# Changing a nanobody at the face of a LuxR-family protein

A tyrosine on a helix supplies the largest ring at this binding site, among leucines, isoleucines, charged side chains and a stretch of loop. The target is a LuxR-family bacterial regulatory protein from Streptomyces, possibly just one domain of it, and the binder is a 123-residue nanobody. All structures and binding effects described here come from computation, not measurement.

Target sequence: MLRSSEEIKTAIVKLLSQGYDDKVVAKRLGISLRTFQPHLADIMRRIGARNRLHAGYLLRDLDISHEKAVEQQER

Starting nanobody: QVKLEESGGGSVQAGGSLRLSCAASGHTSGVLSMGWFRQVPGKEREGVARILISFGVTWYADSVRDRFTISQDNAKNTVYLQMNSLKLEDTAIYYCTLRQIRSPGSGGTETVWGQGTQVTVSS

This is the structural model for those sequences.
């Protein structure tokens, strides 16, 4: 079964939002870092991230499990 | 300024369904996500569902998984929360939320909260 580019990107977003680093995400998805990088670049462009650190910031609060009110200080 | 307008709350018997709507209006530097939180008076707010606008990826609290569905209508800047198989413990004030990137150049985000809509589930 072939995974589409969008399916791969969706999985990357889910895993990064849970706090896994890039190498772990790539390994878990069975892809090389070389294959991972273009997907990450597209994710960053679409979410408006300026760099990798900013992408981490934007993605960290997407996982809603046990969401804490104190993490809402940007409000 | 972004404003959120919730609708669709009300009273329903256990096992019933409700559909909440949240429309976003006004100016924004870029919407990252929209979602729903709920709060029982006297308890902390808890996340219910969230959708990443650019990808349509969704997240749910374990307590509502398989019963609630968040979806979006890109043309209307609106998200919905379909709540099925409602339980007494789903009774709460439901708040629509929107997370946006602050003004260009800052890189930070902020969360906009709706006024809340009451959902009451009775036996």

Numbering runs sequentially along each chain and follows no antibody scheme. Each trial alters the best design so far, called the incumbent, and a change is carried forward only if it improves the prediction.

## Trial 1: p.Val57Asn

The binder's Val57, in CDR2, rests against target Thr10 and Lys14. With p.Val57Asn, the binder is a weaker predicted hit than the incumbent.

Asparagine hydrogen-bonds to the Thr10 backbone and touches Val13, but the Lys14 contact goes, as does the backbone bond from binder Thr58 to Lys14. A polar amide is probably a poor exchange for nonpolar packing along this helix.

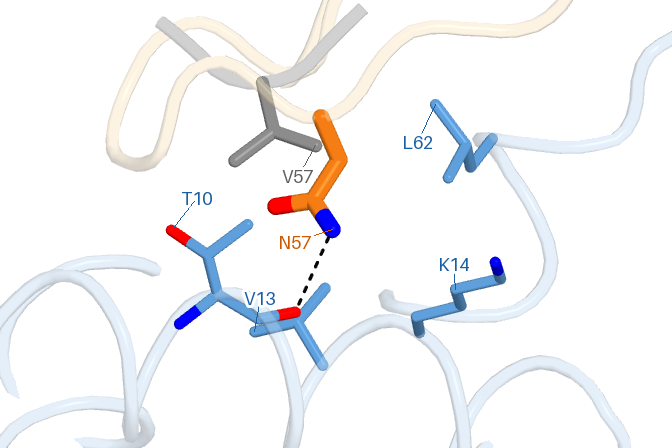
p.Val57Asn, with the old side chain in gray, the new in orange, and target Thr10, Val13, Lys14 and Leu62 in blue. In every panel, a dashed line is a polar contact in that particular model; the text counts only contacts that most of the models share.

## Trial 2: p.Ser54Trp and p.Gly107Ser

Binder Ser54 in CDR2 and Gly107 in CDR3 make backbone hydrogen bonds to target Arg46 and His54, respectively. Our calculations indicate that the two changes together strongly disfavor complex formation.

The variant has no reliable binding pose. Added bulk could disturb either close approach, but this trial cannot separate the two.

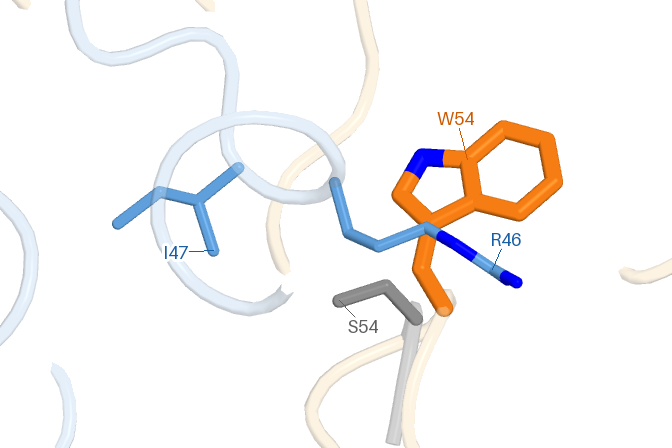
p.Ser54Trp beside target Arg46 and Ile47.

## Trial 3: p.Trp59Tyr

The binder's Trp59, in CDR2, spans target Val13, Lys14, Ser17, Leu62, Asp63 and Ile64, and hydrogen-bonds to Ser17. The binder bearing p.Trp59Tyr is predicted to stick less well than the incumbent.

Tyrosine keeps the hydrogen bond but lies against only Ser17 and Leu62. Binder Thr109 gains a bond to target Asp61, apparently too little to replace the indole's broad coverage of helix and loop.

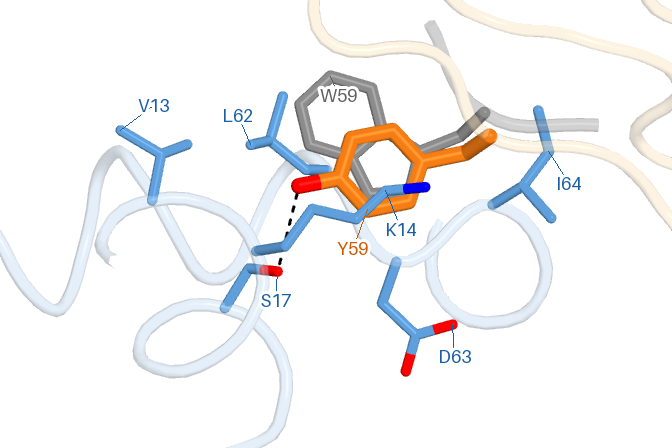
p.Trp59Tyr with target Val13, Lys14, Ser17, Leu62, Asp63 and Ile64.

## Trial 4: p.Phe55Ala

Binder Phe55, in CDR2, nestles among target Lys9, Ile43, Arg46 and Ile47. The modelled complex with p.Phe55Ala is likely much looser than the incumbent's.

No convincing pose emerges. A methyl group is probably too short to cover the isoleucines and the nonpolar stems of the lysine and arginine.

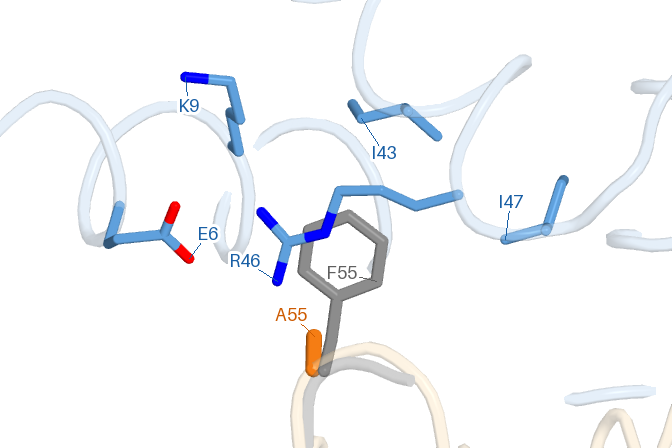
p.Phe55Ala laid onto the earlier design's pose, with target Glu6, Lys9, Ile43, Arg46 and Ile47.

## Trial 5: p.Gly107Arg

Binder Gly107 holds target His54 through a backbone hydrogen bond. With p.Gly107Arg, the binder is a predicted hit comparable to the incumbent, which stays.

The His54 bond disappears, while the arginine leans on target Tyr57 and binder Arg50 reaches target Ile64. The gains and the loss may simply cancel.

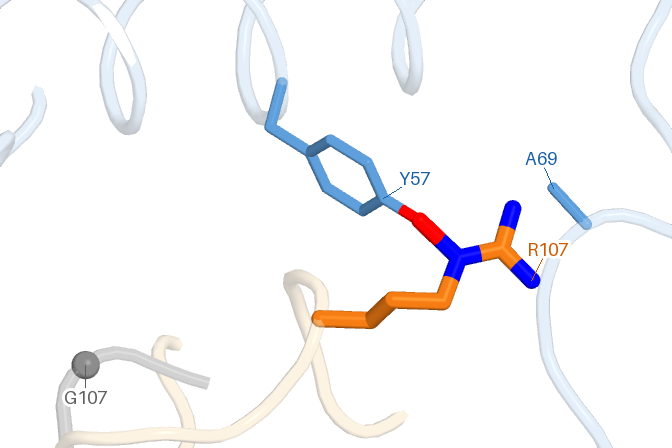
p.Gly107Arg near target Tyr57 and Ala69, with the old binder laid onto the new pose.

## Trial 6: p.Arg50Tyr

The binder's Arg50, in CDR2, hydrogen-bonds to the backbone of target Asp61, lies against Leu62 and forms a salt bridge with Glu67. Our calculations indicate that p.Arg50Tyr strongly disfavors complex formation.

The model finds no dependable placement for this variant. A broad, rigid ring may be unable to follow the target loop as a slender, flexible chain does.

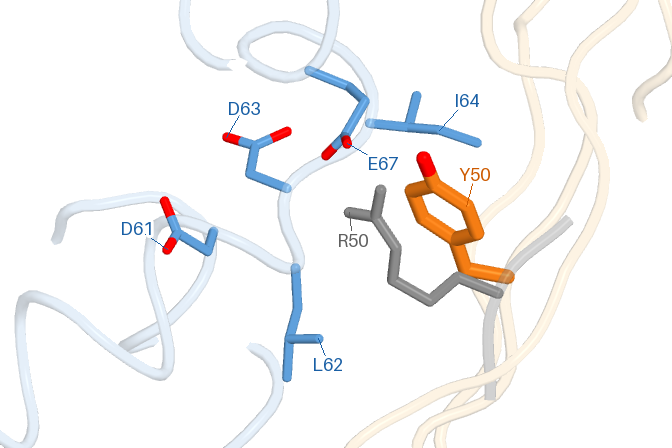
p.Arg50Tyr with target Asp61, Leu62, Asp63, Ile64 and Glu67.

## Trial 7: p.Gly108Tyr

Binder Gly108, in CDR3, only grazes target Tyr57. The binder bearing p.Gly108Tyr is expected to stick better than the incumbent, and takes its place.

The new tyrosine also just brushes Tyr57. Binder Arg50 gains contact with target Ile64, but it does so in trials 1 and 5 without any overall benefit. The contacts leave this improvement unexplained, though replacing glycine could stiffen the loop.

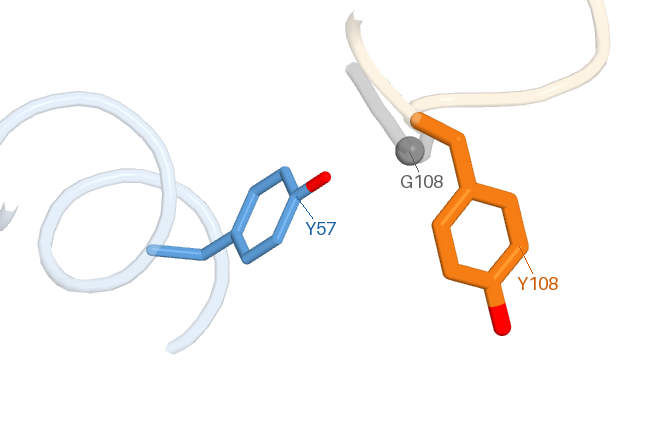
p.Gly108Tyr beside target Tyr57.

## Trial 8: p.Pro104Ile and p.Ser106Gly

In the incumbent's CDR3, Pro104 makes a backbone hydrogen bond to the target's Arg50, which Ser106 scarcely reaches. The modelled complex with both changes is likely tighter than the incumbent's, so both are carried forward.

Ile104 has no lasting target contact, and Gly106 only skims target Arg50 and His54. Removing a proline and adding a glycine might let the loop settle differently, but neither change can be credited alone.

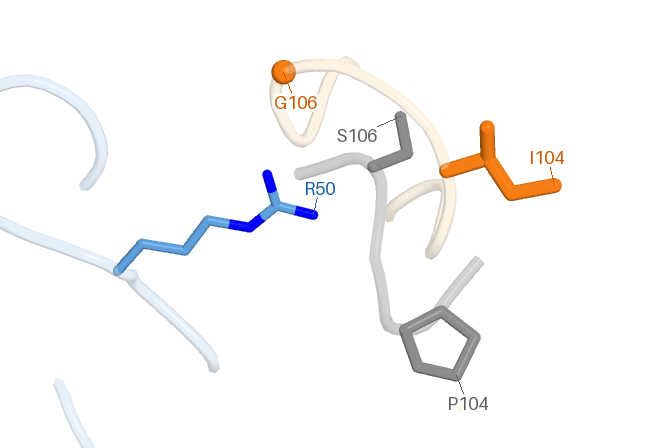
p.Ser106Gly and p.Pro104Ile near target Arg50, with the old binder laid onto the new pose.

## Trial 9: p.Gly105Asn

The backbone of binder Gly105, in CDR3, hydrogen-bonds to target Arg50. With p.Gly105Asn, the predicted hit is on a par with the incumbent, and glycine stays.

Asparagine makes no persistent contact with the target, which suggests that this particular bond is dispensable.

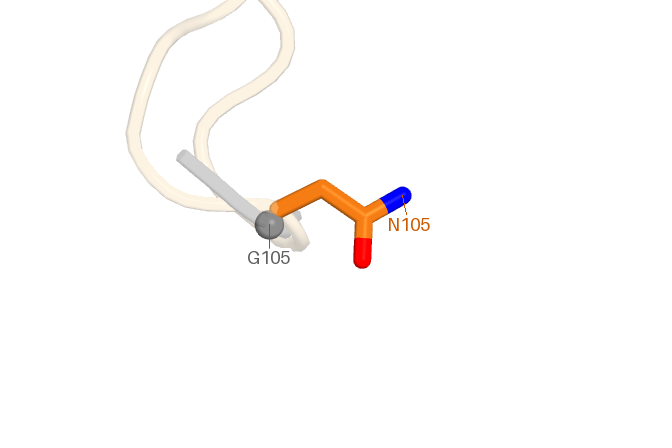
p.Gly105Asn, with no target residue near enough to draw.

## Trial 10: p.Arg50Met

Binder Arg50 now bonds to the backbone of target Asp61 and Leu62 and rests on Leu62 and Ile64. Our calculations indicate that p.Arg50Met is roughly neutral toward complex formation, so it is not kept.

Methionine retains only the Ile64 contact. Binder Leu32 also loses target Leu62, and binder Gly105 its bond to target Arg50. Since methionine is tolerated here and tyrosine was not in an earlier design, a flexible, unbranched shape may matter more than charge.

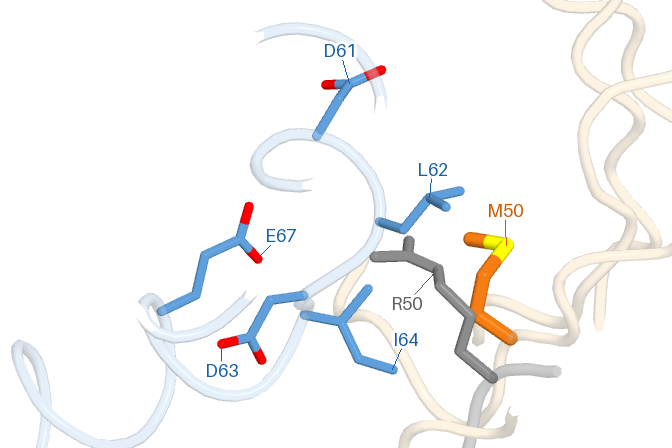
p.Arg50Met with target Asp61, Leu62, Asp63, Ile64 and Glu67.

## Trial 11: p.Leu32Arg

The binder's Leu32, in CDR1, sits against target Leu58 and Leu62. The binder bearing p.Leu32Arg is predicted to stick far worse than the incumbent.

Arginine finds no stable partner, and CDR2 rearranges its contacts. Binder Leu52 loses target Ile47, Ser54 loses its bond to Arg46, and Phe55 trades Lys9 for Thr10 and Val13. A charge probably cannot be accommodated against this leucine patch, and the disturbance spreads.

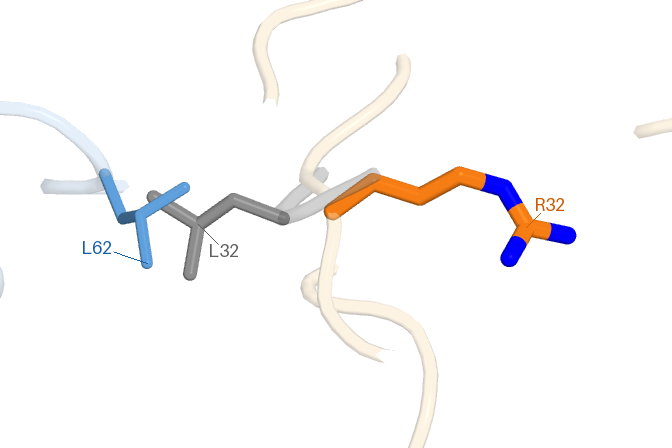
p.Leu32Arg near target Leu62, with the old binder laid onto the new pose.

## Trial 12: p.Ile101Thr

Binder Ile101, in CDR3, also presses against target Leu58. The modelled complex with p.Ile101Thr is likely looser than the incumbent's.

Threonine hardly reaches Leu58. It is branched like isoleucine but shorter and more polar, so it probably covers this nonpolar surface less well.

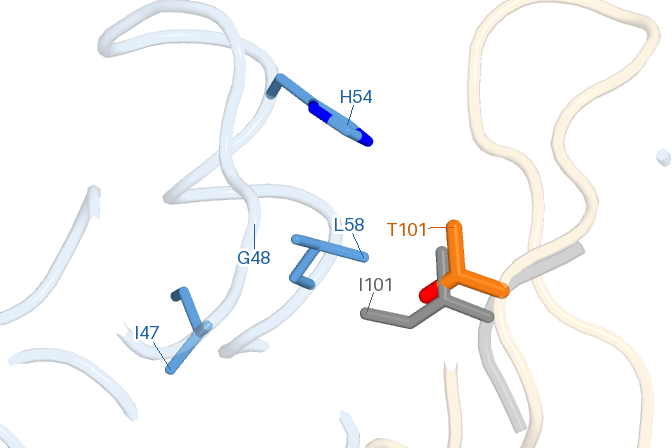
p.Ile101Thr with target Ile47, Gly48, His54 and Leu58.

## Trial 13: p.Gly107Ser

Binder Gly107 still makes its backbone bond to target His54. With p.Gly107Ser alone, the binder is a weaker predicted hit than the incumbent.

Serine hydrogen-bonds to target Arg50 and touches both it and His54. However, the backbone bonds from binder Gly105 to target Arg50 and from Thr109 to Tyr57 vanish. Arginine was tolerated in trial 5, so size alone is an unlikely cause; serine's new bond may pull the loop out of position.

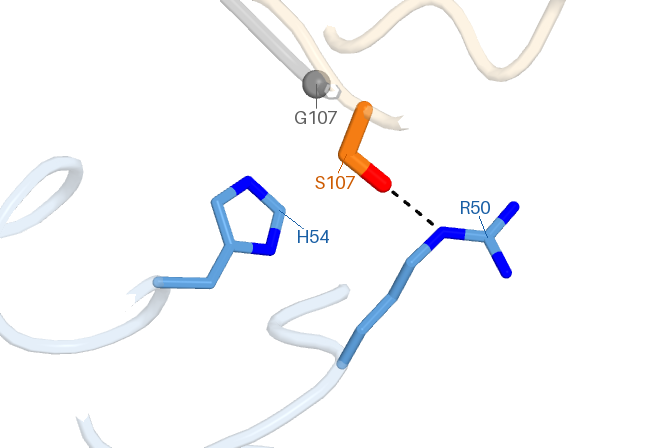
p.Gly107Ser beside target Arg50 and His54.

## Trial 14: p.Arg99Ser

Binder Arg99, in CDR3, lies against target Asp61, though without the salt bridge it makes in the starting design. Our calculations indicate that p.Arg99Ser has little effect on complex formation, and the incumbent stands.

Serine makes only glancing contact with Asp61, suggesting that a long, positive side chain contributes little here.

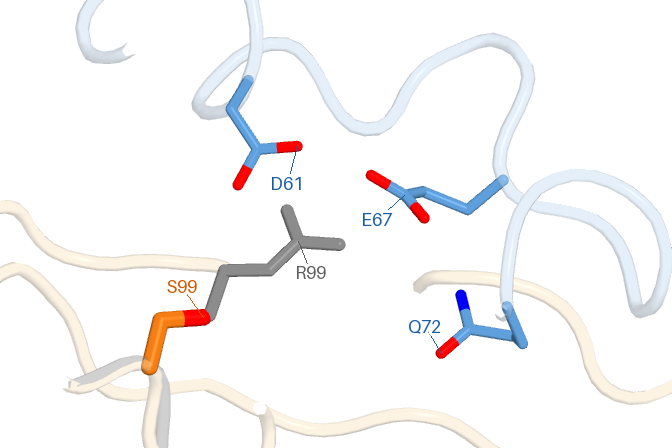
p.Arg99Ser with target Asp61, Glu67 and Gln72.

## Trial 15: p.Ser54Arg

Binder Ser54 tucks against target Arg46 and holds it with a backbone hydrogen bond. The binder bearing p.Ser54Arg is expected to stick less well than the incumbent.

The new arginine loses the bond and only brushes Arg46. Charge repulsion may contribute, as may bulk, which would also fit trial 2, although tryptophan is never tested alone.

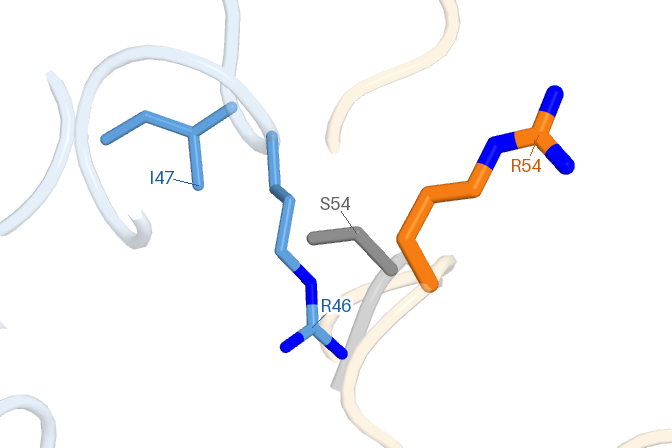
p.Ser54Arg beside target Arg46 and Ile47.

## Trial 16: p.Leu52Tyr

The binder's Leu52, in CDR2, fits against target Ile47 and Leu62. The modelled complex with p.Leu52Tyr is likely far looser than the incumbent's.

Tyrosine keeps both partners and adds target Leu59, and binder Phe55, Val57 and Thr109 find new contacts. Yet binder Leu32 and Arg50 lose, respectively, their packing and backbone bond with target Leu62, and Phe55 loses Ile47. The larger ring probably wedges its neighbors away, so added contacts need not mean a better fit.

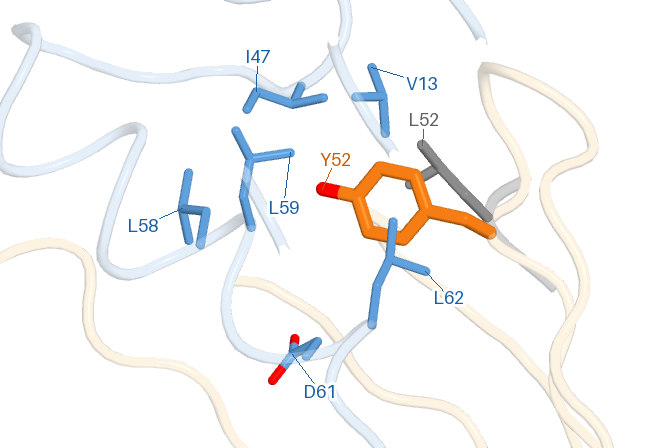
p.Leu52Tyr with target Val13, Ile47, Leu58, Leu59, Asp61 and Leu62.

## Trial 17: p.Ser103Asp

Binder Ser103, in CDR3, hydrogen-bonds through its backbone to target Arg50. With p.Ser103Asp, the binder is a predicted hit much like the incumbent, so serine remains.

Aspartate preserves the bond but forms no salt bridge with the arginine. A backbone contact can be indifferent to the side chain, as this one seems to be.

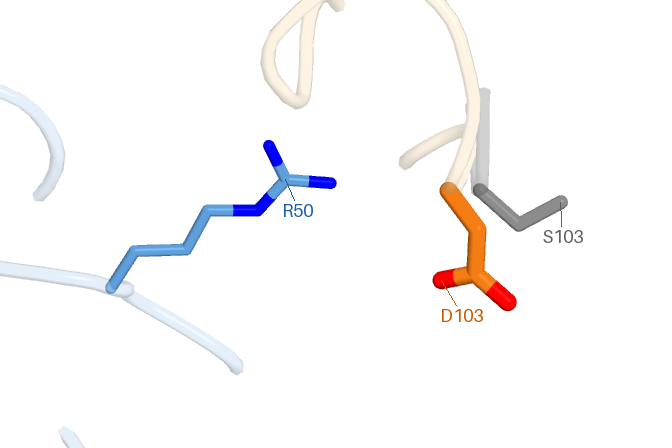
p.Ser103Asp beside target Arg50.

## Trial 18: p.Phe55Leu

Binder Phe55 still occupies its place among target Lys9, Ile43, Arg46 and Ile47. Our calculations indicate that p.Phe55Leu favors complex formation, and the change is kept.

Leucine rests on Arg46 alone, and binder Ser54 gains a hydrogen bond to that residue's backbone. Farther away, framework Arg45 and Gly47 form backbone-to-backbone bonds with target Ala69 and Glu67, respectively. Leucine may supply the nonpolar bulk that alanine lacks while letting the binder seat better than phenylalanine allows.

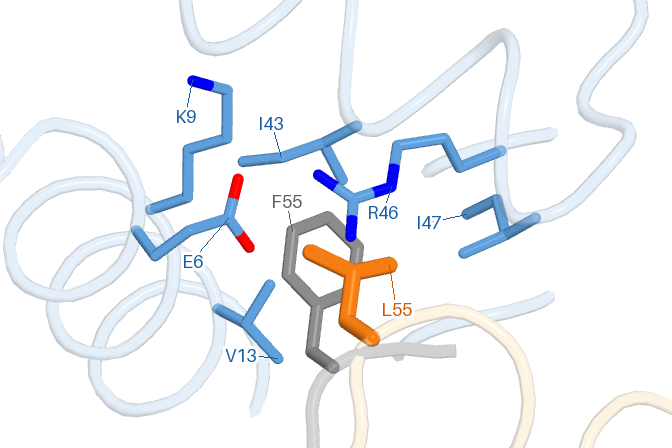
p.Phe55Leu with target Glu6, Lys9, Val13, Ile43, Arg46 and Ile47.

## The resulting design

The best design overall carries p.Phe55Leu, p.Pro104Ile, p.Ser106Gly and p.Gly108Tyr. It is predicted to bind far better than the starting nanobody, with a confidently modelled interface in which binder Tyr108 now lies against target Tyr57.

Final nanobody: QVKLEESGGGSVQAGGSLRLSCAASGHTSGVLSMGWFRQVPGKEREGVARILISLGVTWYADSVRDRFTISQDNAKNTVYLQMNSLKLEDTAIYYCTLRQIRSIGGGYTETVWGQGTQVTVSS

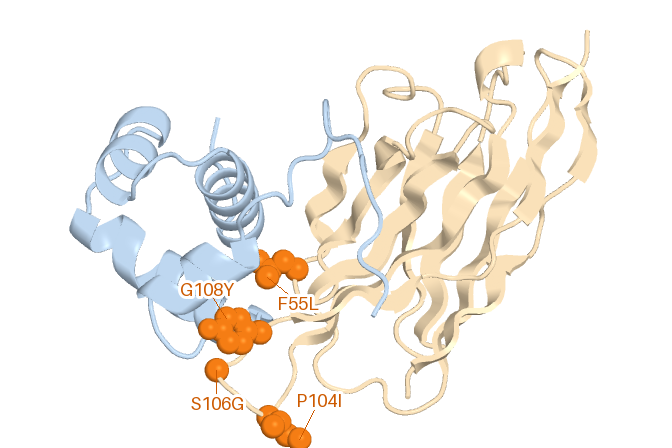
The whole final complex, with the target in pale blue, the binder in pale orange and side chains that differ from the start as orange spheres.

## What this target wants from a binder

The predictions favor aliphatic side chains against target Ile47, Leu58 and Leu62, supplied by binder Leu32, Leu52 and Ile101. They disfavor arginine at 32, tyrosine at 52 and threonine at 101.

CDR2 carries much of the interface. The predictions favor tryptophan at 59 to span target Ser17 and the Leu62 loop, and valine over asparagine at 57 against Thr10 and Lys14. Beside target Arg46, they favor a small serine over arginine at 54, and a medium-sized nonpolar residue at 55, where leucine surpasses phenylalanine and alanine is very costly. Binder position 50 accepts flexible arginine or methionine, while tyrosine is best avoided.

In CDR3, which meets target Arg50, His54 and Tyr57 largely through its backbone, the predictions favor Tyr108 and the pairing of Ile104 with Gly106, for reasons the contacts do not settle. Binder positions 99, 103 and 105 tolerate the changes tried, and 107 tolerates arginine but not serine. Throughout, the predictions disfavor gaining a local contact at the expense of the surrounding packing and backbone bonds.